Target, enterobactin synthase component D from Roseivivax: MADGLTGSPLDIAATLGGDGAGLVRGLWRVPAADGLVLVRVDLSVAAFDEAAFDTFGVARPARLARAVAGRRLDYLSGRIAARGALAQLGLQWRDIGADTTGMPLWPEALAGSISHADGTAVAALSTHHARVGVDLEPVAEGAALEALREETLDAAERERLVTAHDATLGFSAKESLYKALFPDVREVFGYDAAAVGTPGAAEVDLVLRRDLGAGYAAGRRFAVHWRSAEGRVLTWLAEGGRRGGLRARP

Starting minibinder, 67 residues: MKKKLTKEELKKIYKEHPELFDFKEDDIDDIYGNKPEIELNEVAFFNGKSSLEQVLLNKEYEKIKKQ

This is the structural model for those sequences.
């Protein structure tokens, strides 16, 4: 059964130049409004070979060579999703590095975000928005759910976000917001910086509890979009405009 | 950020919560090499787990530093 985390299938060969000897099992454009390009890729763990980095034109940071194969696969999956998203924008593939915190280094003309879980990666890209964030999370269970609620939600949020699904959604929405704002804020801020409202059918509001600098004042609202399927939650945010290649001020 | 773990601290977290890590216990020696400490962000870089597992790792970090 197709789930709400897929969309229009993309031609793997036309989009990526090939499936990497069976590495790429699926590639989709996930529906998103306002010209945001949202691409999902599914990779086969069993088909992973280090030659795939060269196949898809993804440079390996020196630190990645010391990571286990699963981490290398996750890094690659995110870059393959980004490659698919660039193709959907009509742009040539170019390798996307990472900063010291692990955030992708997008060209100035783009806003983007990557997330991955369990052999799936999603990349969100835009030439129209100033701020983009995306997050993919398995619905938390057991001890993980307890820790998520304790560490990332306050008492009022826990009352609104009762189920495991909704608690995971609230957490994921905060992750998407963080990724979208961090390029402007450039300082770590915690989960208490925003309050998550009651989820609607496809969106949830986040409201800043305090000033974050860079024009992000307490009380500022952000609409975070969401979808769920197969025990996973996908959230994303695309916000603000661009002018002459520059991000609009908040 | 100044959150750092010694090899011994990371091994203790690993033994109690192996599910938080995408690497084997034996890999910890290689990750540290000759370093006495590694930043928590560096541990997260080697670990391919989701954002949620990284929240859990931070929680375990805080617990071990209280001891």
């Amino acid at each position: 059964m197709a789930d709400g985390l897929t969309g229009s299938p993309l031609d793997i060969a036309a989009t990526l130049g090939g499936d990497g000897a069976g590495l790429v099992r699926g590639l989709w454009r996930v529906p998103a409004a306002d010209g945001l390009v949202l691409v999902r890729v599914d990779l086969s763990v069993a088909a992973f070979d280090e030659a795939a980095f060269d196949t898809f034109g993804v440079a390996r940071p020196a630190r990645l060579a010391r990571a286990v194969a699963g981490r290398r696969l996750d890094y690659l999956s995110g870059r393959i999703a980004a490659r698919g998203a660039l193709a959907q924008l009509g742009l040539q593939w170019r390798d996307i590095g990472a900063d010291t915190t692990g955030m992708p280094l997008w060209p100035e003309a783009l806003a983007g975000s990557i997330s991955h879980a369990d052999g799936t990666a999603v990349a969100a890209l835009s030439t129209h928005h100033a701020r983009v964030g995306v997050d993919l999370e398995p619905v938390a269970e057991g001890a993980a759910l307890e820790a998520l609620r304790e560490e990332t939600l306050d008492a009022a949020e826990r009352e609104r976000l009762v189920t495991a699904h909704d608690a995971t959604l609230g957490f994921s929405a905060k992750e998407s917001l963080y990724k979208a704002l961090f390029p402007d804020v450039r300082e770590v801020f915690g989960y208490d910086a925003a309050a998550v409202g009651t989820p609607g059918a496809a969106e949830v509001d986040l409201v800043l509890r305090r000033d974050l600098g860079a024009g992000y004042a307490a009380g500022r609202r952000f609409a975070v979009h969401w979808r769920s399927a197969e025990g996973r939650v996908l959230t994303w945010l695309a916000e603000g405009g661009r002018r002459g290649g520059l991000r609009a001020r908040p | 950020m100044k959150k750092k773990l010694t090899k011994e601290e990371l091994k203790k977290i690993y033994k109690e919560h192996p599910e938080l890590f995408d690497f084997k216990e034996d890999d910890i020696d290689d990750i540290y090499g000759n370093k006495p400490e590694i930043e928590l962000n560096e541990v997260a870089f080697f670990n391919g787990k989701s954002s949620l597992e990284q929240v859990l790792l931070n929680k375990e970090y805080e617990k071990i530093k209280k001891q």

The site had two parts. A basic patch of target Arg63, Arg66 and Arg71, around Leu64 and Ala67, met Glu42, Phe45 and Phe46 of the binder's third helix. A largely nonpolar surface including target Ala140, Ala147, Leu148 and Phe171, edged by glutamates, met Ser51, Leu52, Val55, Leu56 and Lys59 of its fourth helix. All structures and outcomes were computed, and none was measured. Each round made replacements in the baseline, the best binder so far, and was compared with it.

In round 1, when the binder carried Ser50 to His and Leu56 to Val, its predicted affinity held about steady. Ser50 had grazed target Glu137, and Leu56 had rested against target Ala144 and Ala147. The variant could not be placed reliably, leaving its contacts unknown, and the baseline stayed.

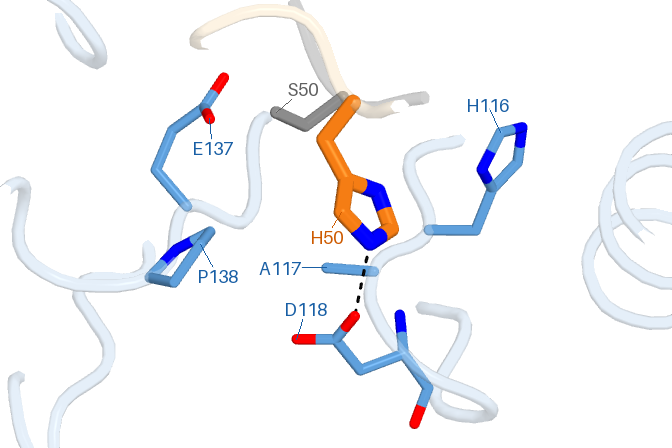
Ser50 to His near target His116, Glu137 and Pro138, with the old side chain gray, the new one orange and target residues blue. Dashes in these pictures mark polar contacts in a single prediction; the description keeps to bonds found in a majority of the models.

The round 2 variant, Phe23 to Val, Phe46 to Asp, Asn47 to Tyr and Leu56 to Phe, roughly kept its predicted affinity and was not adopted. It removed the ring that had lain against target Arg66 and Ala67, but its placement was too uncertain to show whether anything compensated.

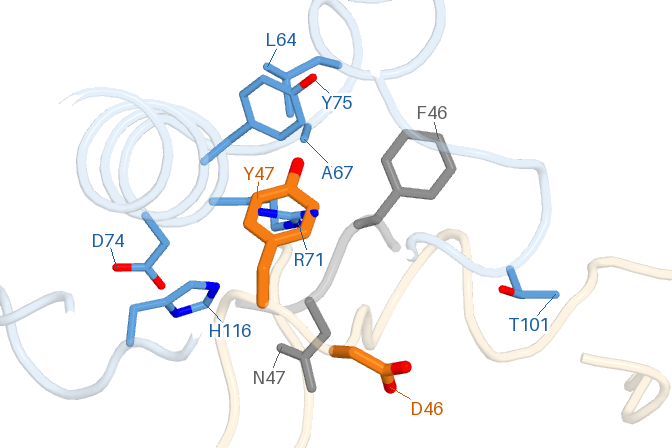
Asn47 to Tyr and Phe46 to Asp, overlaid on the baseline pose near target Leu64, Ala67 and Arg71.

With Asp27 to Leu and Lys49 to Leu in round 3, predicted binding improved greatly, and both entered the baseline. Asp27 had brushed target Val68, and neither leucine made a lasting contact. Elsewhere, binder Phe46 gained a backbone hydrogen bond with target Val68, and binder Phe45 and Val55 settled against target Arg71 and Ala147, respectively, while binder Ser51 lost its hydrogen bond to target Glu137. The benefit may therefore have been indirect, through better seating of the helices.

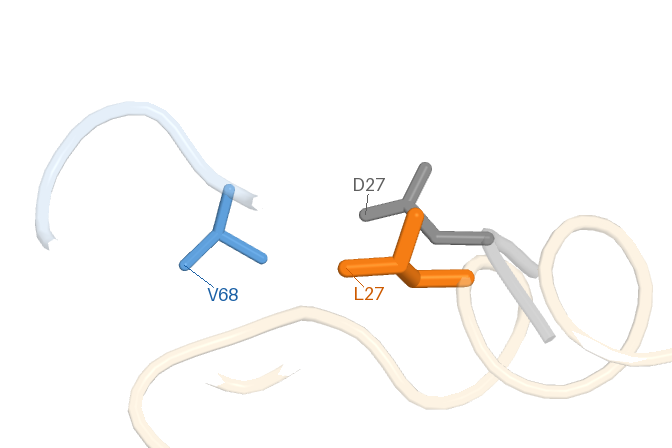
Asp27 to Leu, shown with target Val68.

When the binder carried Phe45 to Tyr and Leu56 to Tyr in round 4, its predicted affinity fell sharply, and the baseline stood. Phe45 had nestled among target Arg63, Leu64 and Arg71, and Leu56 against target Ala143 and Ala147. Larger, hydroxyl-bearing side chains may have fitted poorly, although no reliable structure showed this.

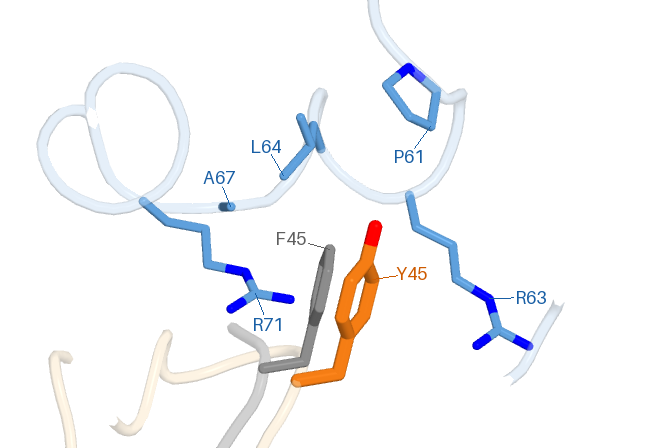
Phe45 to Tyr among target Arg63, Leu64, Ala67 and Arg71.

The Glu42 to Asp and Phe46 to Tyr variant of round 5 kept about the same predicted affinity and was set aside. Glu42 had only grazed target Arg66 in the baseline, whereas Asp42 formed a salt bridge with target Arg63. Tyr46 retained the phenylalanine's contacts, reached target Arg63 and hydrogen-bonded to Arg66. These added contacts brought no clear advantage.

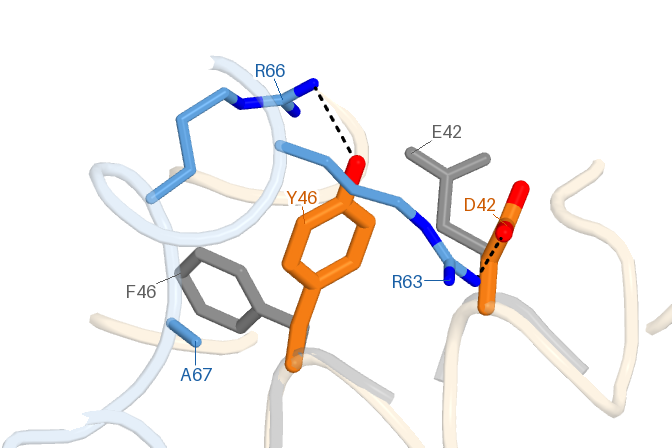
Phe46 to Tyr and Glu42 to Asp beside target Arg63, Arg66 and Ala67.

With Phe45 to Asp and Leu52 to Tyr in round 6, predicted binding suffered badly, and neither was kept. Leu52 had sat among target Ala140, Ala144, Leu148 and Phe171. The variant had no dependable placement, but tyrosine may have suited that pocket poorly, and aspartate, despite the nearby arginines, probably could not replace the packing of Phe45.

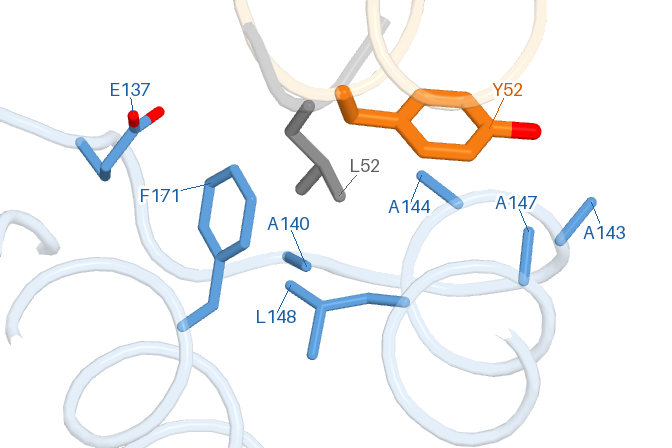
Leu52 to Tyr among target Ala140, Ala144, Leu148 and Phe171.

In round 7, when the binder carried Asn41 to Asp, Glu42 to Asp, Phe46 to Tyr and Ile64 to Leu, its predicted affinity rose, and all four were carried forward. Asp42 again paired with target Arg63, against which Tyr46 also lay. Asp41 newly brushed that arginine, while binder position 64 stayed out of contact. Comparison with round 5 implicated Asp41, the new leucine or both, perhaps through extra negative charge near the basic patch.

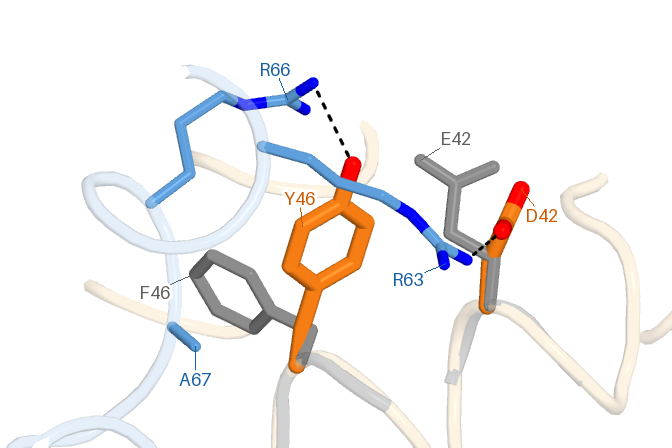
Phe46 to Tyr and Glu42 to Asp with target Arg63, Arg66 and Ala67.

The Phe23 to Glu and Asn47 to Ser variant of round 8 gained predicted affinity and became the baseline. Position 23 remained clear of the target, and Ser47, like Asn47, only skimmed target Val68. However, the backbones of binder Phe45 and Leu49 gained hydrogen bonds to target Arg71, and Phe45 added packing against target Ala67, suggesting a better local backbone fit.

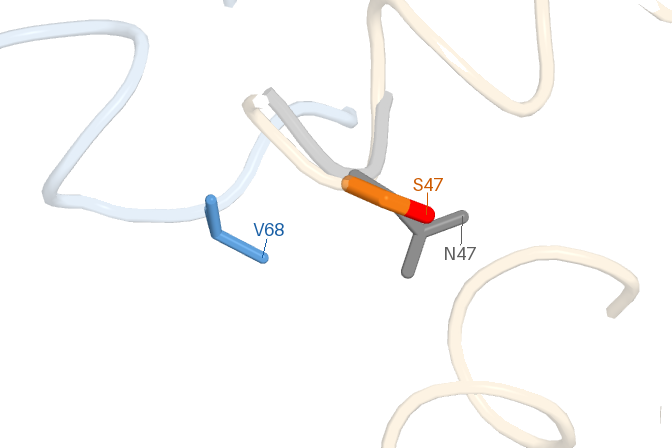
Asn47 to Ser next to target Val68.

With Tyr46 to Gln and Leu56 to Asn in round 9, predicted binding suffered heavily, and the baseline remained. Gln46 hydrogen-bonded to the backbone of target Arg63 and Ala67 but lost the ring's packing against Arg63. Asn56 left target Ala143 and scarcely reached Ala147. Both backbone bonds to target Arg71 also disappeared. New polar contacts apparently did not make up for these losses.

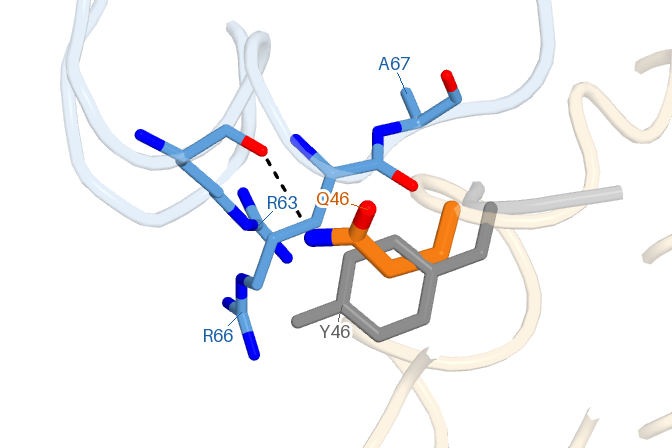
Tyr46 to Gln beside target Arg63, Arg66 and Ala67.

When the binder carried Asp42 to Trp, Tyr46 to Trp, Ser47 to Phe and Leu49 to Glu in round 10, its predicted affinity fell steeply, and all were discarded. Tryptophan could not supply the salt bridge from Asp42 to target Arg63, and three bulkier side chains may have crowded the patch. With the variant's position unresolved, the cause stayed uncertain.

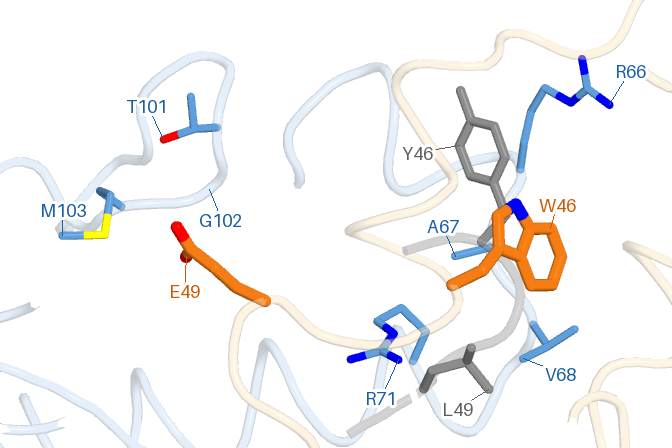
Tyr46 to Trp and Leu49 to Glu near target Arg66, Val68 and Arg71.

The round 11 variant, Leu27 to Asp, Asp42 to Glu, Tyr46 to Phe and Ser47 to Asn, lost predicted affinity and was dropped. Restoring these starting residues removed both the salt bridge and the ring contact with target Arg63, along with the backbone bond from binder Leu49 to target Arg71. A looser hold on these arginines plausibly explained the decline.

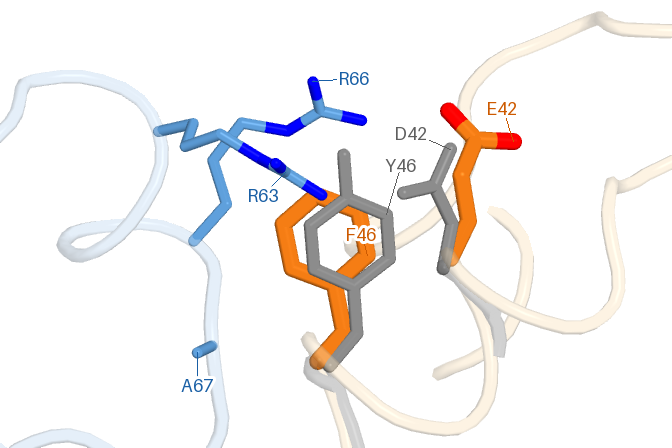
Tyr46 to Phe and Asp42 to Glu beside target Arg63, Arg66 and Ala67.

With Phe45 to Ile, Tyr46 to Phe, Val55 to Ala and Lys59 to Tyr in round 12, predicted binding suffered severely, leaving the baseline unchanged. Ile45 only skimmed the basic patch. Val55 had fitted among target Ala147, Glu151, Thr152, Phe171 and Tyr191, whereas Ala55 just grazed the first two. Tyr59 retained packing but lost the salt bridge to target Glu150. Both helices lost contacts, so no single replacement could be blamed.

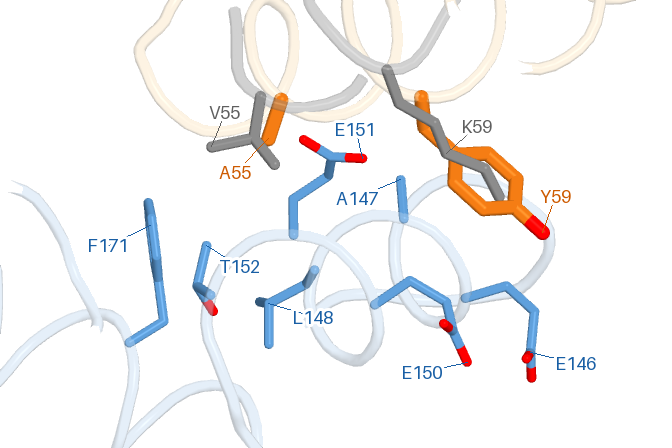
Lys59 to Tyr and Val55 to Ala near target Ala147, Glu150, Glu151 and Phe171.

In round 13, when the binder carried Asp41 to Glu and Leu56 to Met, its predicted affinity fell, and neither was retained. Glu41 brushed target Arg63 much as Asp41 had. Met56 made only glancing contact with target Ala143 and Ala147, suggesting that its flexible chain covered them less well than branched leucine.

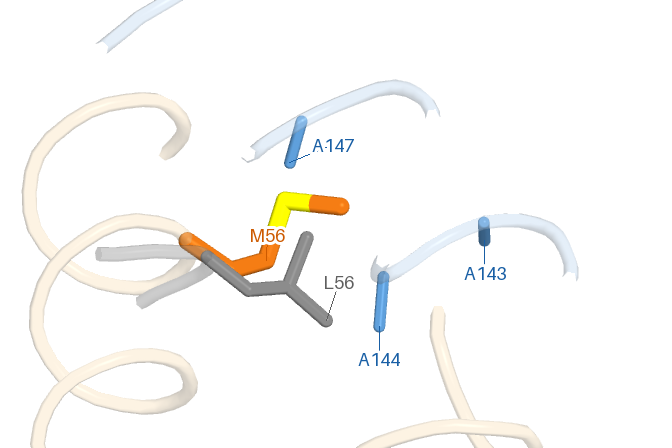
Leu56 to Met beside target Ala143, Ala144 and Ala147.

The round 14 variant, Tyr32 to Phe, Phe45 to Gln, Leu49 to Ala and Leu52 to Ala, lost much predicted affinity and was rejected. Phe32 merely grazed target Arg66. Gln45 retained packing only against target Arg63, Ala49 lost the backbone bond to target Arg71, and Ala52 hardly reached the walls of its pocket. Reduced nonpolar burial was a likely cause.

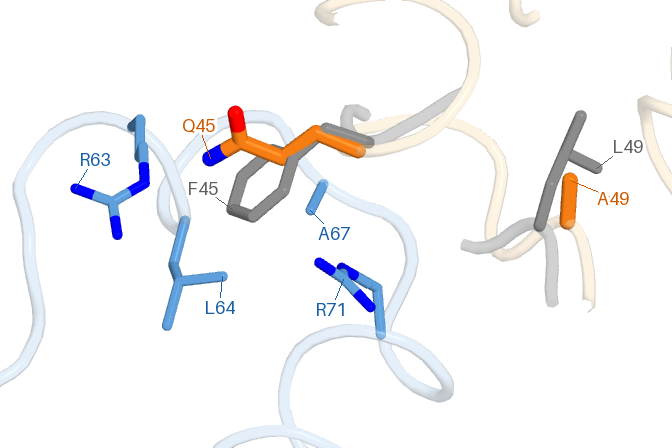
Phe45 to Gln and Leu49 to Ala near target Arg63, Leu64, Ala67 and Arg71.

With Phe45 to Gln and Leu52 to Tyr in round 15, predicted binding suffered greatly, and the baseline held. Gln45 kept its backbone bond to target Arg71 but none of the ring's packing. Tyr52 retained the leucine's partners, reached target Glu137 and hydrogen-bonded to the backbone of target Pro138. Losing Phe45 may have outweighed those additions, although tyrosine was never tested alone here.

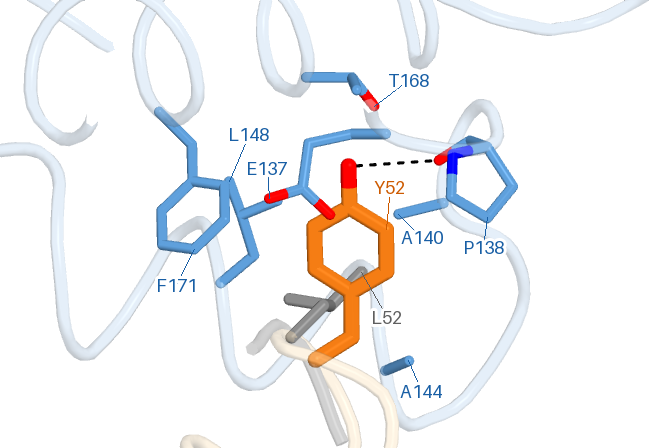
Leu52 to Tyr among target Glu137, Pro138, Leu148 and Phe171.

The best design was that of round 8, predicted to bind far better than the start: MKKKLTKEELKKIYKEHPELFDEKEDLIDDIYGNKPEIELDDVAFYSGLSSLEQVLLNKEYEKLKKQ

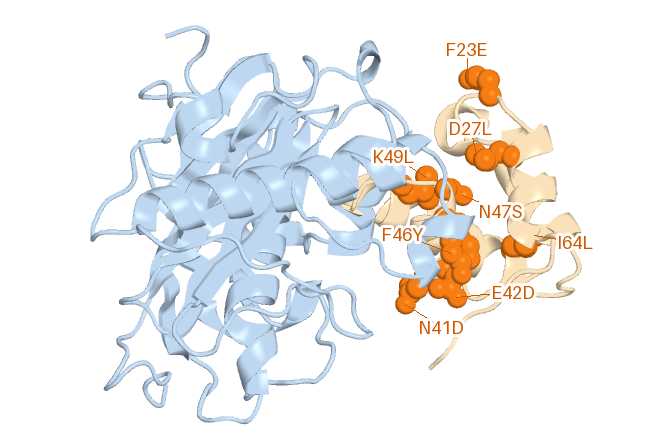
The final complex, with the target pale blue, the binder pale orange and side chains that differ from the start as orange spheres.

At the target's basic patch, the predictions favored aromatic packing supported by negative charge: binder Phe45 against target Arg63, Leu64, Ala67 and Arg71, binder Tyr46 alongside, and binder Asp42 paired with target Arg63. Backbone hydrogen bonds to target Val68 and Arg71 accompanied gains from peripheral replacements. On the nonpolar surface, they favored medium-sized aliphatic side chains at binder Leu52, Val55 and Leu56, with Lys59 countering target Glu150.

Because replacements always came in groups, these preferences remained inferences. The predictions argued against replacing Phe45, shrinking Leu52 or Val55, putting tyrosine or asparagine at position 56, and loading the third helix with bulky rings. They did not favor giving up close packing for extra hydrogen bonds.